# Nanobody swaps against a HicA family toxin

The target is the addiction module toxin, HicA family, from the Terrabacteria group.

Target sequence: MAQRPKRATGRQLVRALERLGWRVDRTKGSHHIMRHPEFRRTTLSIPVHGNQALPIGTLMNILKDAQVDVERFNELV

Starting nanobody, numbered sequentially along its chain: QVQLVETGGGLVQPGGSLRLSCAASGFDFSDHFMGWARQVPGKGLEWVSYIEILGVTYYQDSVKGRFTISRDNAKSTVYLQMNSLKPEDTAVYYCATVKGFTSSVSGFGSWGQGTQVTVSS

This is the structural model for those sequences.
């Protein structure tokens, strides 16, 4: 069975991605724009709205774009 | 056609060391994460270690501090240095490409044929 991601805020997701070498390049409104030196053609846009958890669909799309599987993500949050 | 060929397995006493090598061909090695997994008798397949394109390394908790993964992009080769070996490290070790940041073998792509490592008195 596929593992479900833990609920996470945008801030928690940013911190998890930073542990994997993603960096915040800039902010654009409520979004943190992230890049990784090994995925130079990919930018991530992470909505950060205080303590609100990300919608699960948004979280899953970001993890897919970041090439982070759910099991790895769950270890980092 | 992707080919991964592991060498360096064998029989070793507890506390001993082995170095595994994996020669890769048929793809652009320098554009791939590379890793090692093992098939422990009776326990299934588990990831051991993987290394990013730029050399950042990841290890399963049970091998941290004892095993070191490295790569030589000029030789299209990935290595696993295994120190302080224990009987529970006995397994068939496989080299593989790795699709991204993972904590399971479902994130591993193309696989080698494996090399046996046996740790026994």
């Amino acid at each position: 069975m596929a593992q479900r991601p833990k609920r996470a805020t945008g801030r928690q997701l940013v911190r998890a991605l930073e542990r994997l070498g993603w960096r915040v390049d800039r902010t654009k409104g409520s979004h943190h724009i992230m890049r990784h030196p090994e995925f130079r053609r990919t930018t991530l846009s992470i909505p950060v709205h205080g303590n609100q958890a990300l919608p699960i669909g948004t979280l899953m799309n970001i993890l897919k774009d970041a090439q982070v599987d759910v099991e790895r993500f769950n270890e980092l949050v | 056609q992707v080919q991964l060929v592991e060498t360096g397995g064998g029989l070793v006493q507890p506390g001993g060391s082995l170095r595994l090598s994996c020669a890769a061909s048929g793809f652009d090695f320098s554009d791939h994460f590379m890793g090692w997994a093992r098939q422990v008798p009776g326990k299934g397949l588990e990831w051991v270690s993987y290394i990013e394109i730029l050399g950042v390394t990841y290890y399963q908790d049970s091998v941290k501090g004892r095993f070191t993964i490295s790569r030589d992009n000029a030789k299209s080769t990935v290595y696993l240095q295994m120190n302080s070996l224990k009987p529970e490290d006995t397994a068939v070790y496989y080299c593989a490409t790795v699709k991204g940041f993972t904590s399971s073998v479902s994130g591993f792509g193309s696989w080698g044929q494996g090399t046996q490592v046996t740790v026994s008195s």

All structures and binding effects described here are predicted by computation, and none has been measured.

## CDR3 at the target surface

Problem. With the starting design as the template, what follows from swapping F to N at position 101 and T to N at position 102?

Solution. The variant ranks far worse, with no reliable pose. The template's F101 nestles against target L20, H36, F39 and V68 and pairs backbones with Q67 and D69, while its T102 hydrogen-bonds to D69. Polar asparagine probably suits that largely hydrophobic patch poorly, but either swap could be responsible.

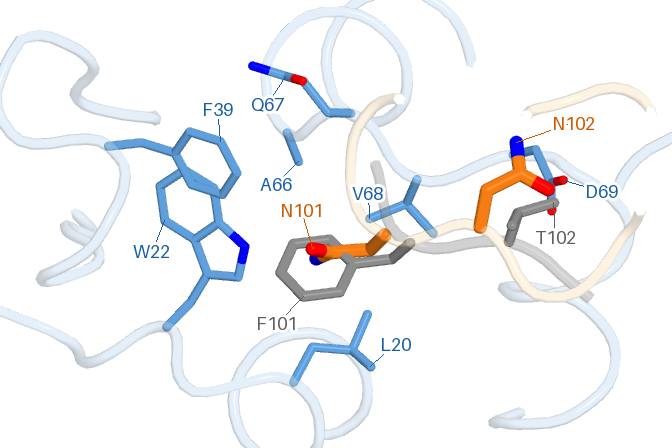
F to N at position 101 and T to N at position 102, overlaid on the template's pose near target L20, F39, V68 and D69, with old side chains gray, new ones orange and target residues blue. These views use one predicted model apiece and draw its polar contacts as dashes; the text follows the consensus of the predictions, so the two can differ.

Problem. How does G to N at position 100 fare alongside F to Y at position 101?

Solution. Computed binding goes down sharply, and the pose becomes uncertain. Binder G100 only grazes target Q67. Asparagine may restrict a bend that glycine allows, or tyrosine may push a hydroxyl into the hydrophobic patch.

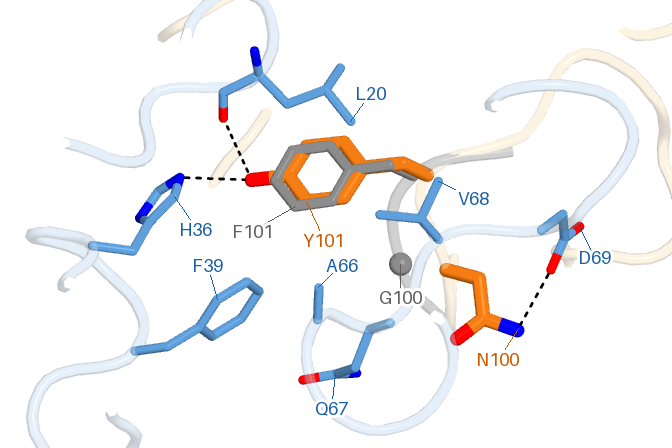
G to N at position 100 and F to Y at position 101, near target L20, H36, F39 and Q67.

Problem. What does S to R at position 103 do?

Solution. Predicted affinity decreases greatly, and no dependable pose emerges. Binder S103 rests against target R72 and hydrogen-bonds to its backbone and to E75. Despite the acids nearby, arginine is probably too long to sit so close to this helix.

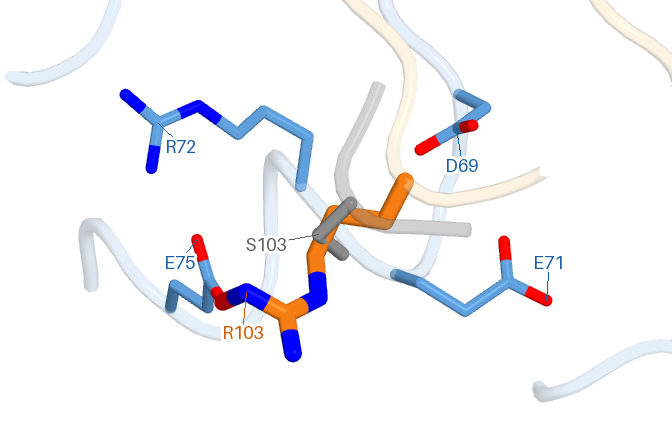
S to R at position 103, with target E71, R72 and E75.

## The target's loop around E38

Problem. What is the effect of I to R at position 53, in CDR2?

Solution. This variant is predicted to bind more tightly and becomes the template. I53 lay against target E38 and hydrogen-bonded to it through the main chain. R53 keeps these contacts, adds a salt bridge and bonds to the backbone of E38, while binder F33 now touches E38 too. Pairing opposite charges is the likely benefit.

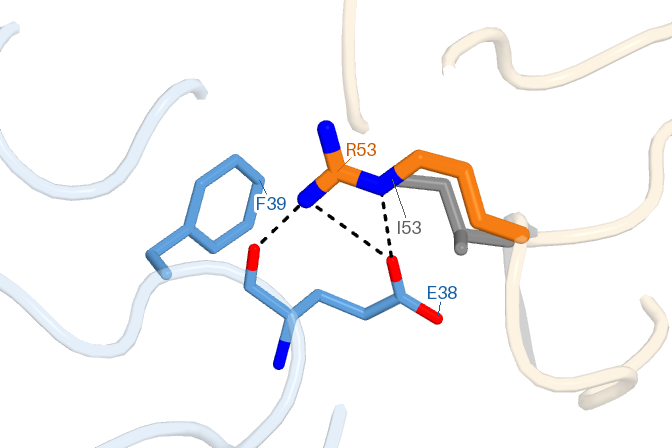
I to R at position 53, beside target E38 and F39.

## The target's surface from D69 to E75

Problem. How does the template respond to T to S at position 102?

Solution. It is predicted to bind far more weakly, with no convincing pose. Serine retains a hydroxyl that could bond to target D69, so that contact alone does not explain the result. Threonine's methyl branch may help hold the loop in shape.

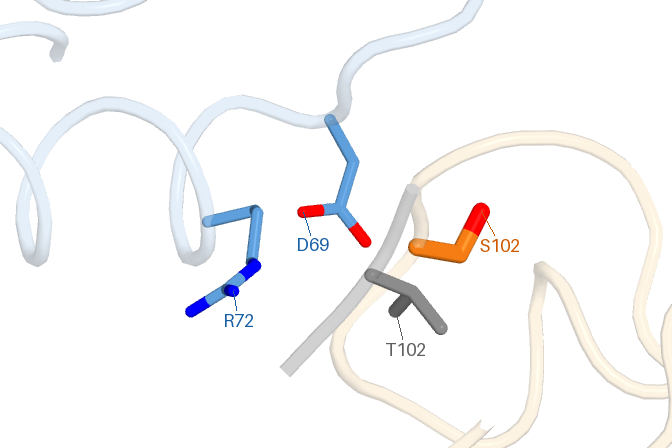
T to S at position 102, near target D69 and R72.

Problem. What about S to D at position 103?

Solution. The swap is expected to reduce affinity greatly, and the pose is no longer trustworthy. The template's S103 hydrogen-bonds to target E75 and the backbone of E71 and R72. Aspartate cannot donate such bonds from its side chain and faces nearby acids. Since arginine also fares badly, the site seems to favor a small, neutral residue.

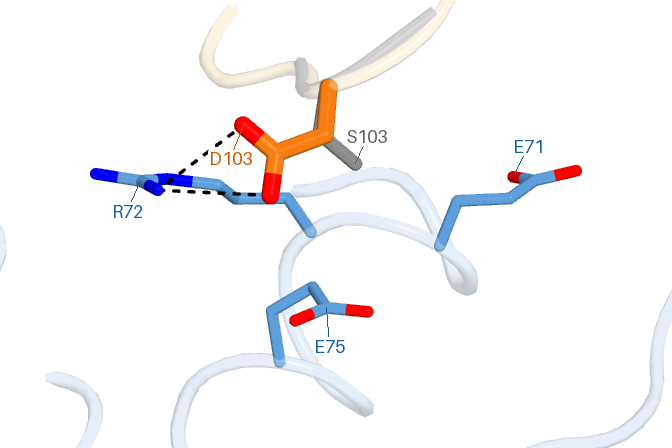
S to D at position 103, among target E71, R72 and E75.

Problem. Where does S to Y at position 104 rank?

Solution. It ranks far worse and yields no credible pose. Binder S104 merely brushes target D69 and E71, so lost contacts explain little. A large ring may crowd the interface or reshape CDR3.

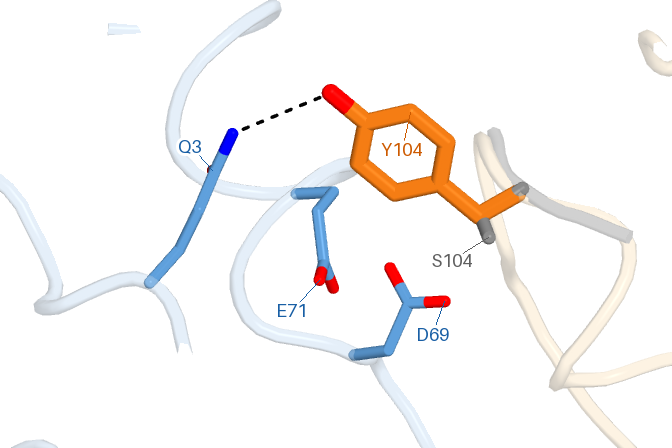
S to Y at position 104, with target Q3, D69 and E71.

Problem. What happens with Y to D at position 50, at the start of CDR2?

Solution. Computed binding drops steeply, leaving the pose unresolved. Binder Y50 makes only glancing contact with target R72. Aspartate offers a complementary charge but is much shorter, and the ring may be needed to support the neighboring binder loops.

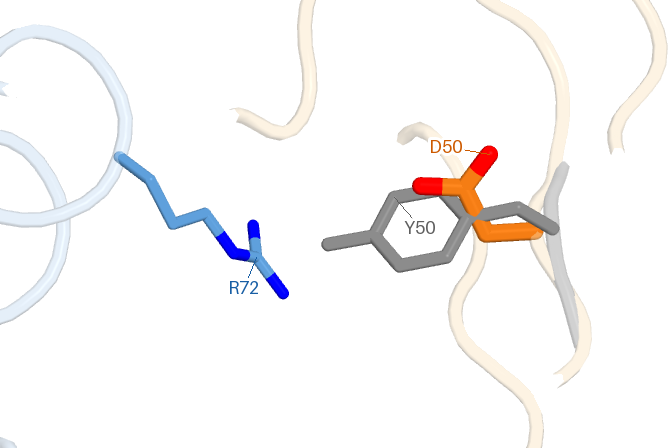
Y to D at position 50, overlaid on the template's pose near target R72.

## CDR1, CDR2 and the target face they meet

Problem. What comes of L to A at position 54?

Solution. Predicted affinity is essentially unchanged, and the template stays. A54 gives up leucine's packing on target P37 and E38 but keeps the main-chain hydrogen bond to E38. That packing appears dispensable.

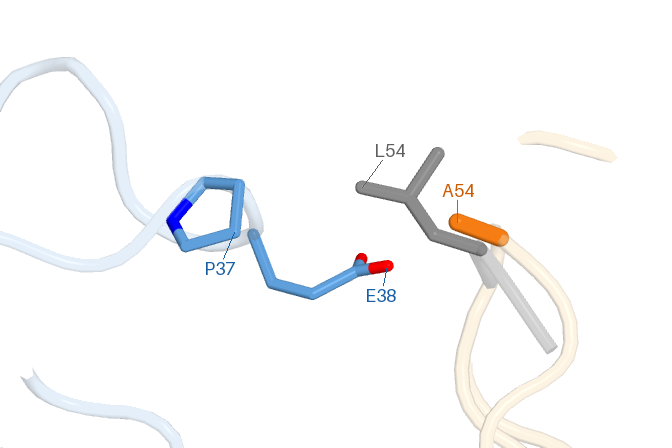
L to A at position 54, beside target P37 and E38.

Problem. How does E to T at position 52 compare?

Solution. Predicted affinity increases greatly, making this variant the template. Binder E52 held a negative charge close to target E38, whereas T52 hydrogen-bonds to it and still packs against it. Replacing repulsion with a bond probably drives the gain. Elsewhere, binder Y58 now meets target L20, and binder S103 packs on E71 and bonds to the side chain of R72 instead of its backbone.

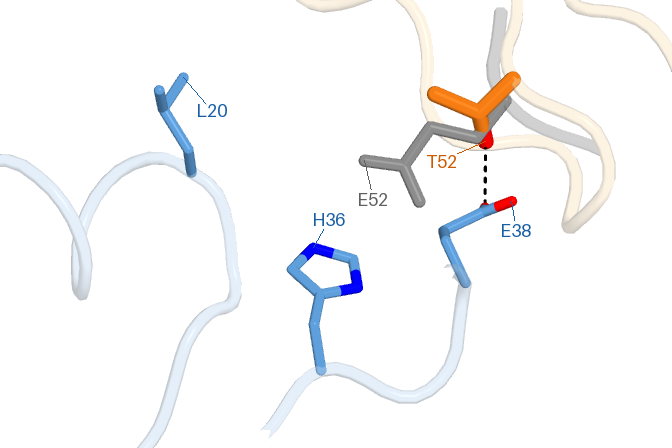
E to T at position 52, with target L20, H36 and E38.

Problem. What does Y to V at position 50 do to this template?

Solution. The variant is predicted to bind much more weakly. Y50 now hydrogen-bonds to target R72, while V50 makes no lasting contact. Binder T102 also loses its backbone bond to R72, Y58 leaves target L20, and packing on target E71 passes from S103 to S104. Together with the aspartate result, this suggests that tyrosine's size and reach matter.

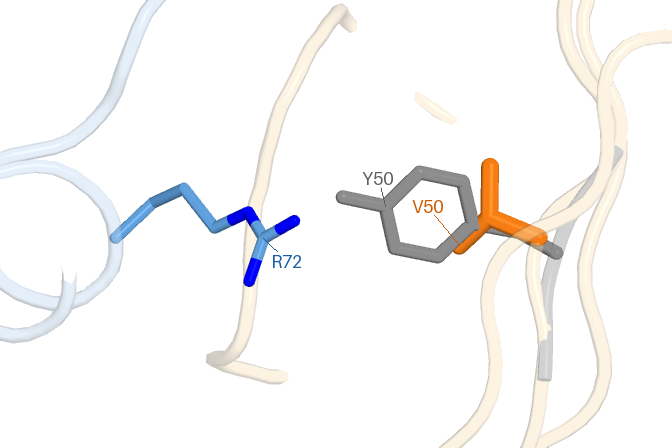
Y to V at position 50, near target R72.

Problem. What is the result of F to W at position 33, in CDR1?

Solution. The variant ranks about level with the template and is not carried forward. Both rings pack on target E38 and F39, and tryptophan adds a hydrogen bond to E38. Binder Y58 loses contact with target L20, which may offset the new bond.

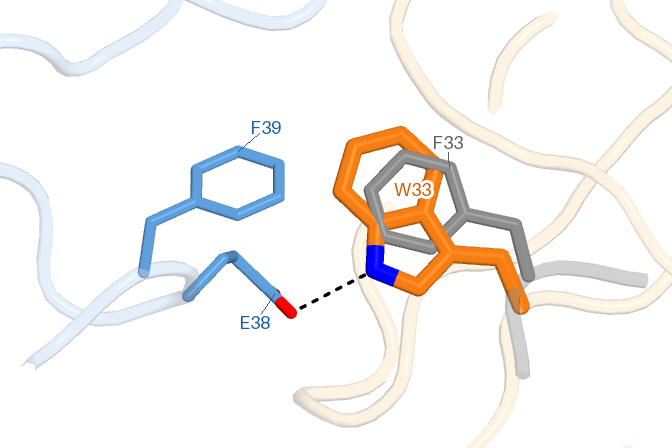
F to W at position 33, against target E38 and F39.

Problem. Suppose F to W at position 33 comes with L to R at position 54?

Solution. Computed binding goes down markedly. W33 behaves as before, again with Y58 off target L20. R54 keeps leucine's contacts with target P37 and E38 but forms no salt bridge, and binder R53 loses its packing and main-chain bond to E38. Since W33 alone is neutral, R54 or the combination is implicated, perhaps because adjacent arginines interfere with each other.

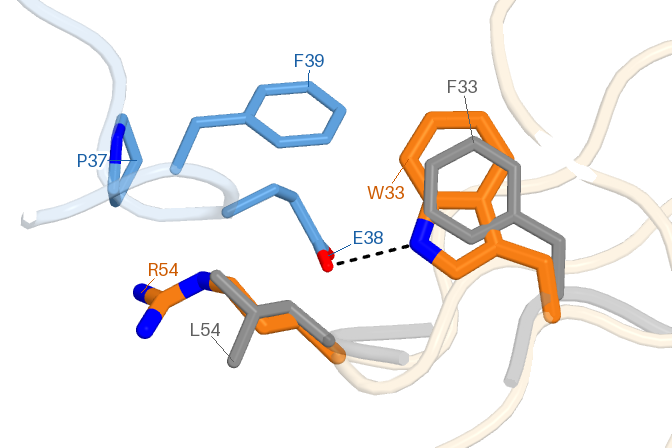
F to W at position 33 and L to R at position 54, with target P37, E38 and F39.

Problem. How do R to N at position 53 and L to Y at position 54 fare together?

Solution. They are expected to reduce affinity severely, and no reliable pose is found. Asparagine cannot keep the salt bridge to target E38, and tyrosine may be too bulky beside target P37. Their separate effects are unknown.

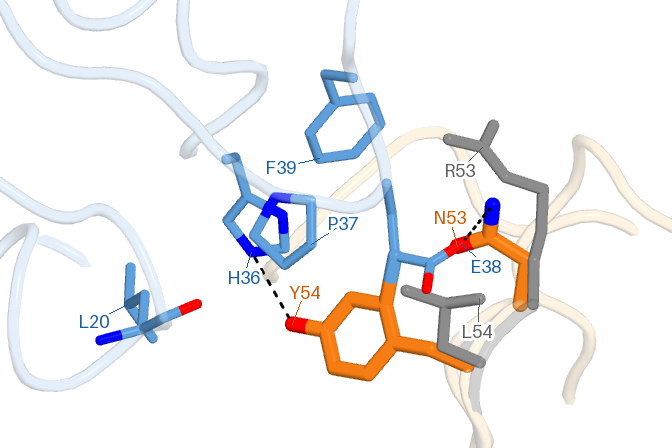
R to N at position 53 and L to Y at position 54, near target P37, E38 and F39.

Problem. What does R to L at position 53 do?

Solution. Predicted affinity decreases. Of arginine's contacts with target E38, L53 keeps only the bond from its own main chain. Binder S103 also shifts its bonding from the side chain of target R72 to the backbone of E71 and R72. Like isoleucine, leucine lacks the positive charge this position seems to favor.

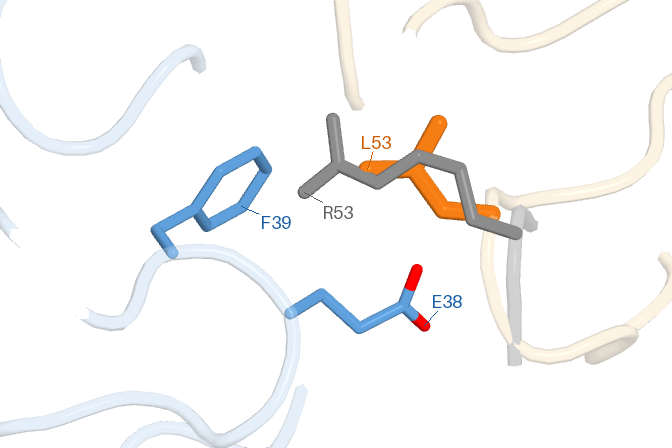
R to L at position 53, beside target E38 and F39.

Problem. What follows from Y to H at position 58, in CDR2?

Solution. Computed binding holds roughly steady, and the template is retained. Y58 packs on target L20, while H58 only skims L20 and R72. Binder Y50, T102 and S103 lose hydrogen bonds to R72, and S104 gains packing on target E71. These contacts do not explain why the variant holds up.

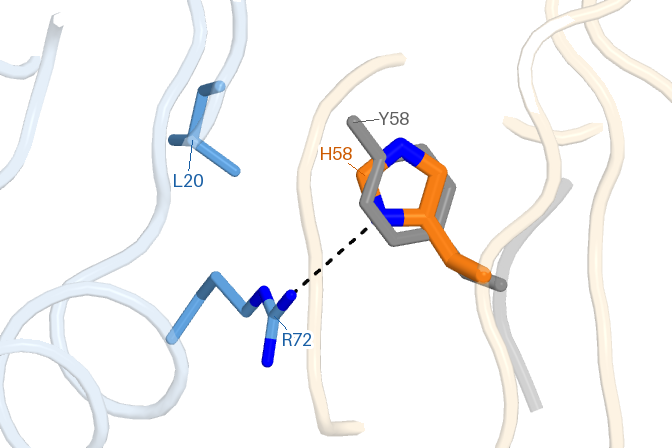
Y to H at position 58, with target L20 and R72.

Problem. And Y to F at position 58?

Solution. This variant ranks worse. F58 still packs on target L20, but binder S103 loses its packing on E71 and bonds to the backbone of R72 instead of its side chain. Tyrosine and histidine both carry a polar group, which may matter more here than touching L20.

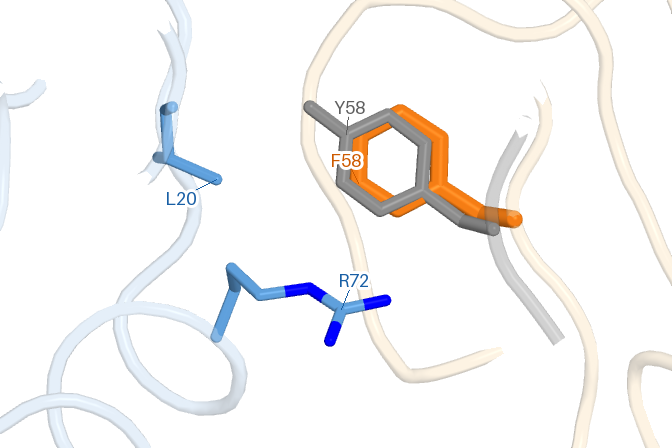
Y to F at position 58, with target L20 and R72.

Problem. What happens when F to W at position 33 accompanies G to S at position 109, in CDR3?

Solution. The pair is expected to enhance affinity, and the variant becomes the template. W33 again hydrogen-bonds to target E38 and packs on E38 and F39. Binder R53 loses its main-chain bond to E38, and Y58 leaves target L20. Neither G109 nor S109 contacts the target consistently, so contacts do not explain the gain over W33 alone. Serine may steady CDR3, although it is never tested by itself.

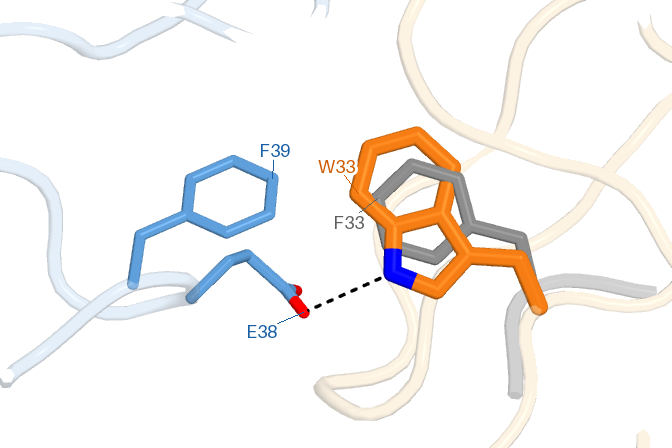
F to W at position 33, against target E38 and F39.

## The whole interface

The best design ranks far better than the start and has a confidently predicted interface. It carries F to W at position 33, E to T at position 52, I to R at position 53 and G to S at position 109.

Final sequence: QVQLVETGGGLVQPGGSLRLSCAASGFDFSDHWMGWARQVPGKGLEWVSYITRLGVTYYQDSVKGRFTISRDNAKSTVYLQMNSLKPEDTAVYYCATVKGFTSSVSGFSSWGQGTQVTVSS

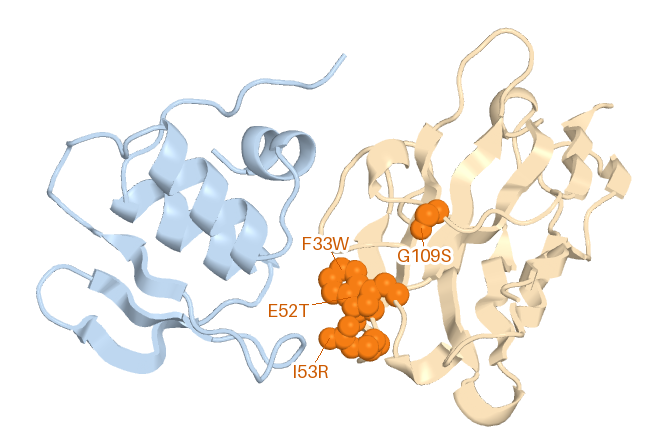
The final complex, with the target pale blue, the binder pale orange and side chains that differ from the start as orange spheres.

Around target E38, the predictions favor a neutral hydrogen-bonding residue at binder position 52 and a positive one at 53, here threonine and arginine. An aromatic ring at 33 covers target E38 and F39. Position 54 contributes through its backbone and accepts leucine or alanine.

In CDR3, the predictions favor keeping F101 against target L20, H36, F39 and V68, with its backbone paired to Q67 and D69. Binder T102 and S103 supply compact hydroxyl side chains for target D69 and E75, while binder Y50 reaches target R72. Position 58 does best with a polar ring, and serine at 109 is favored in company with W33.

The predictions argue against an acid at binder position 52, aliphatic residues at 53, short side chains at 50, serine at 102, either charge at 103 and a large ring at 104. More polar residues at 101 and arginine or tyrosine at 54 also call for caution, though these appear only alongside other swaps.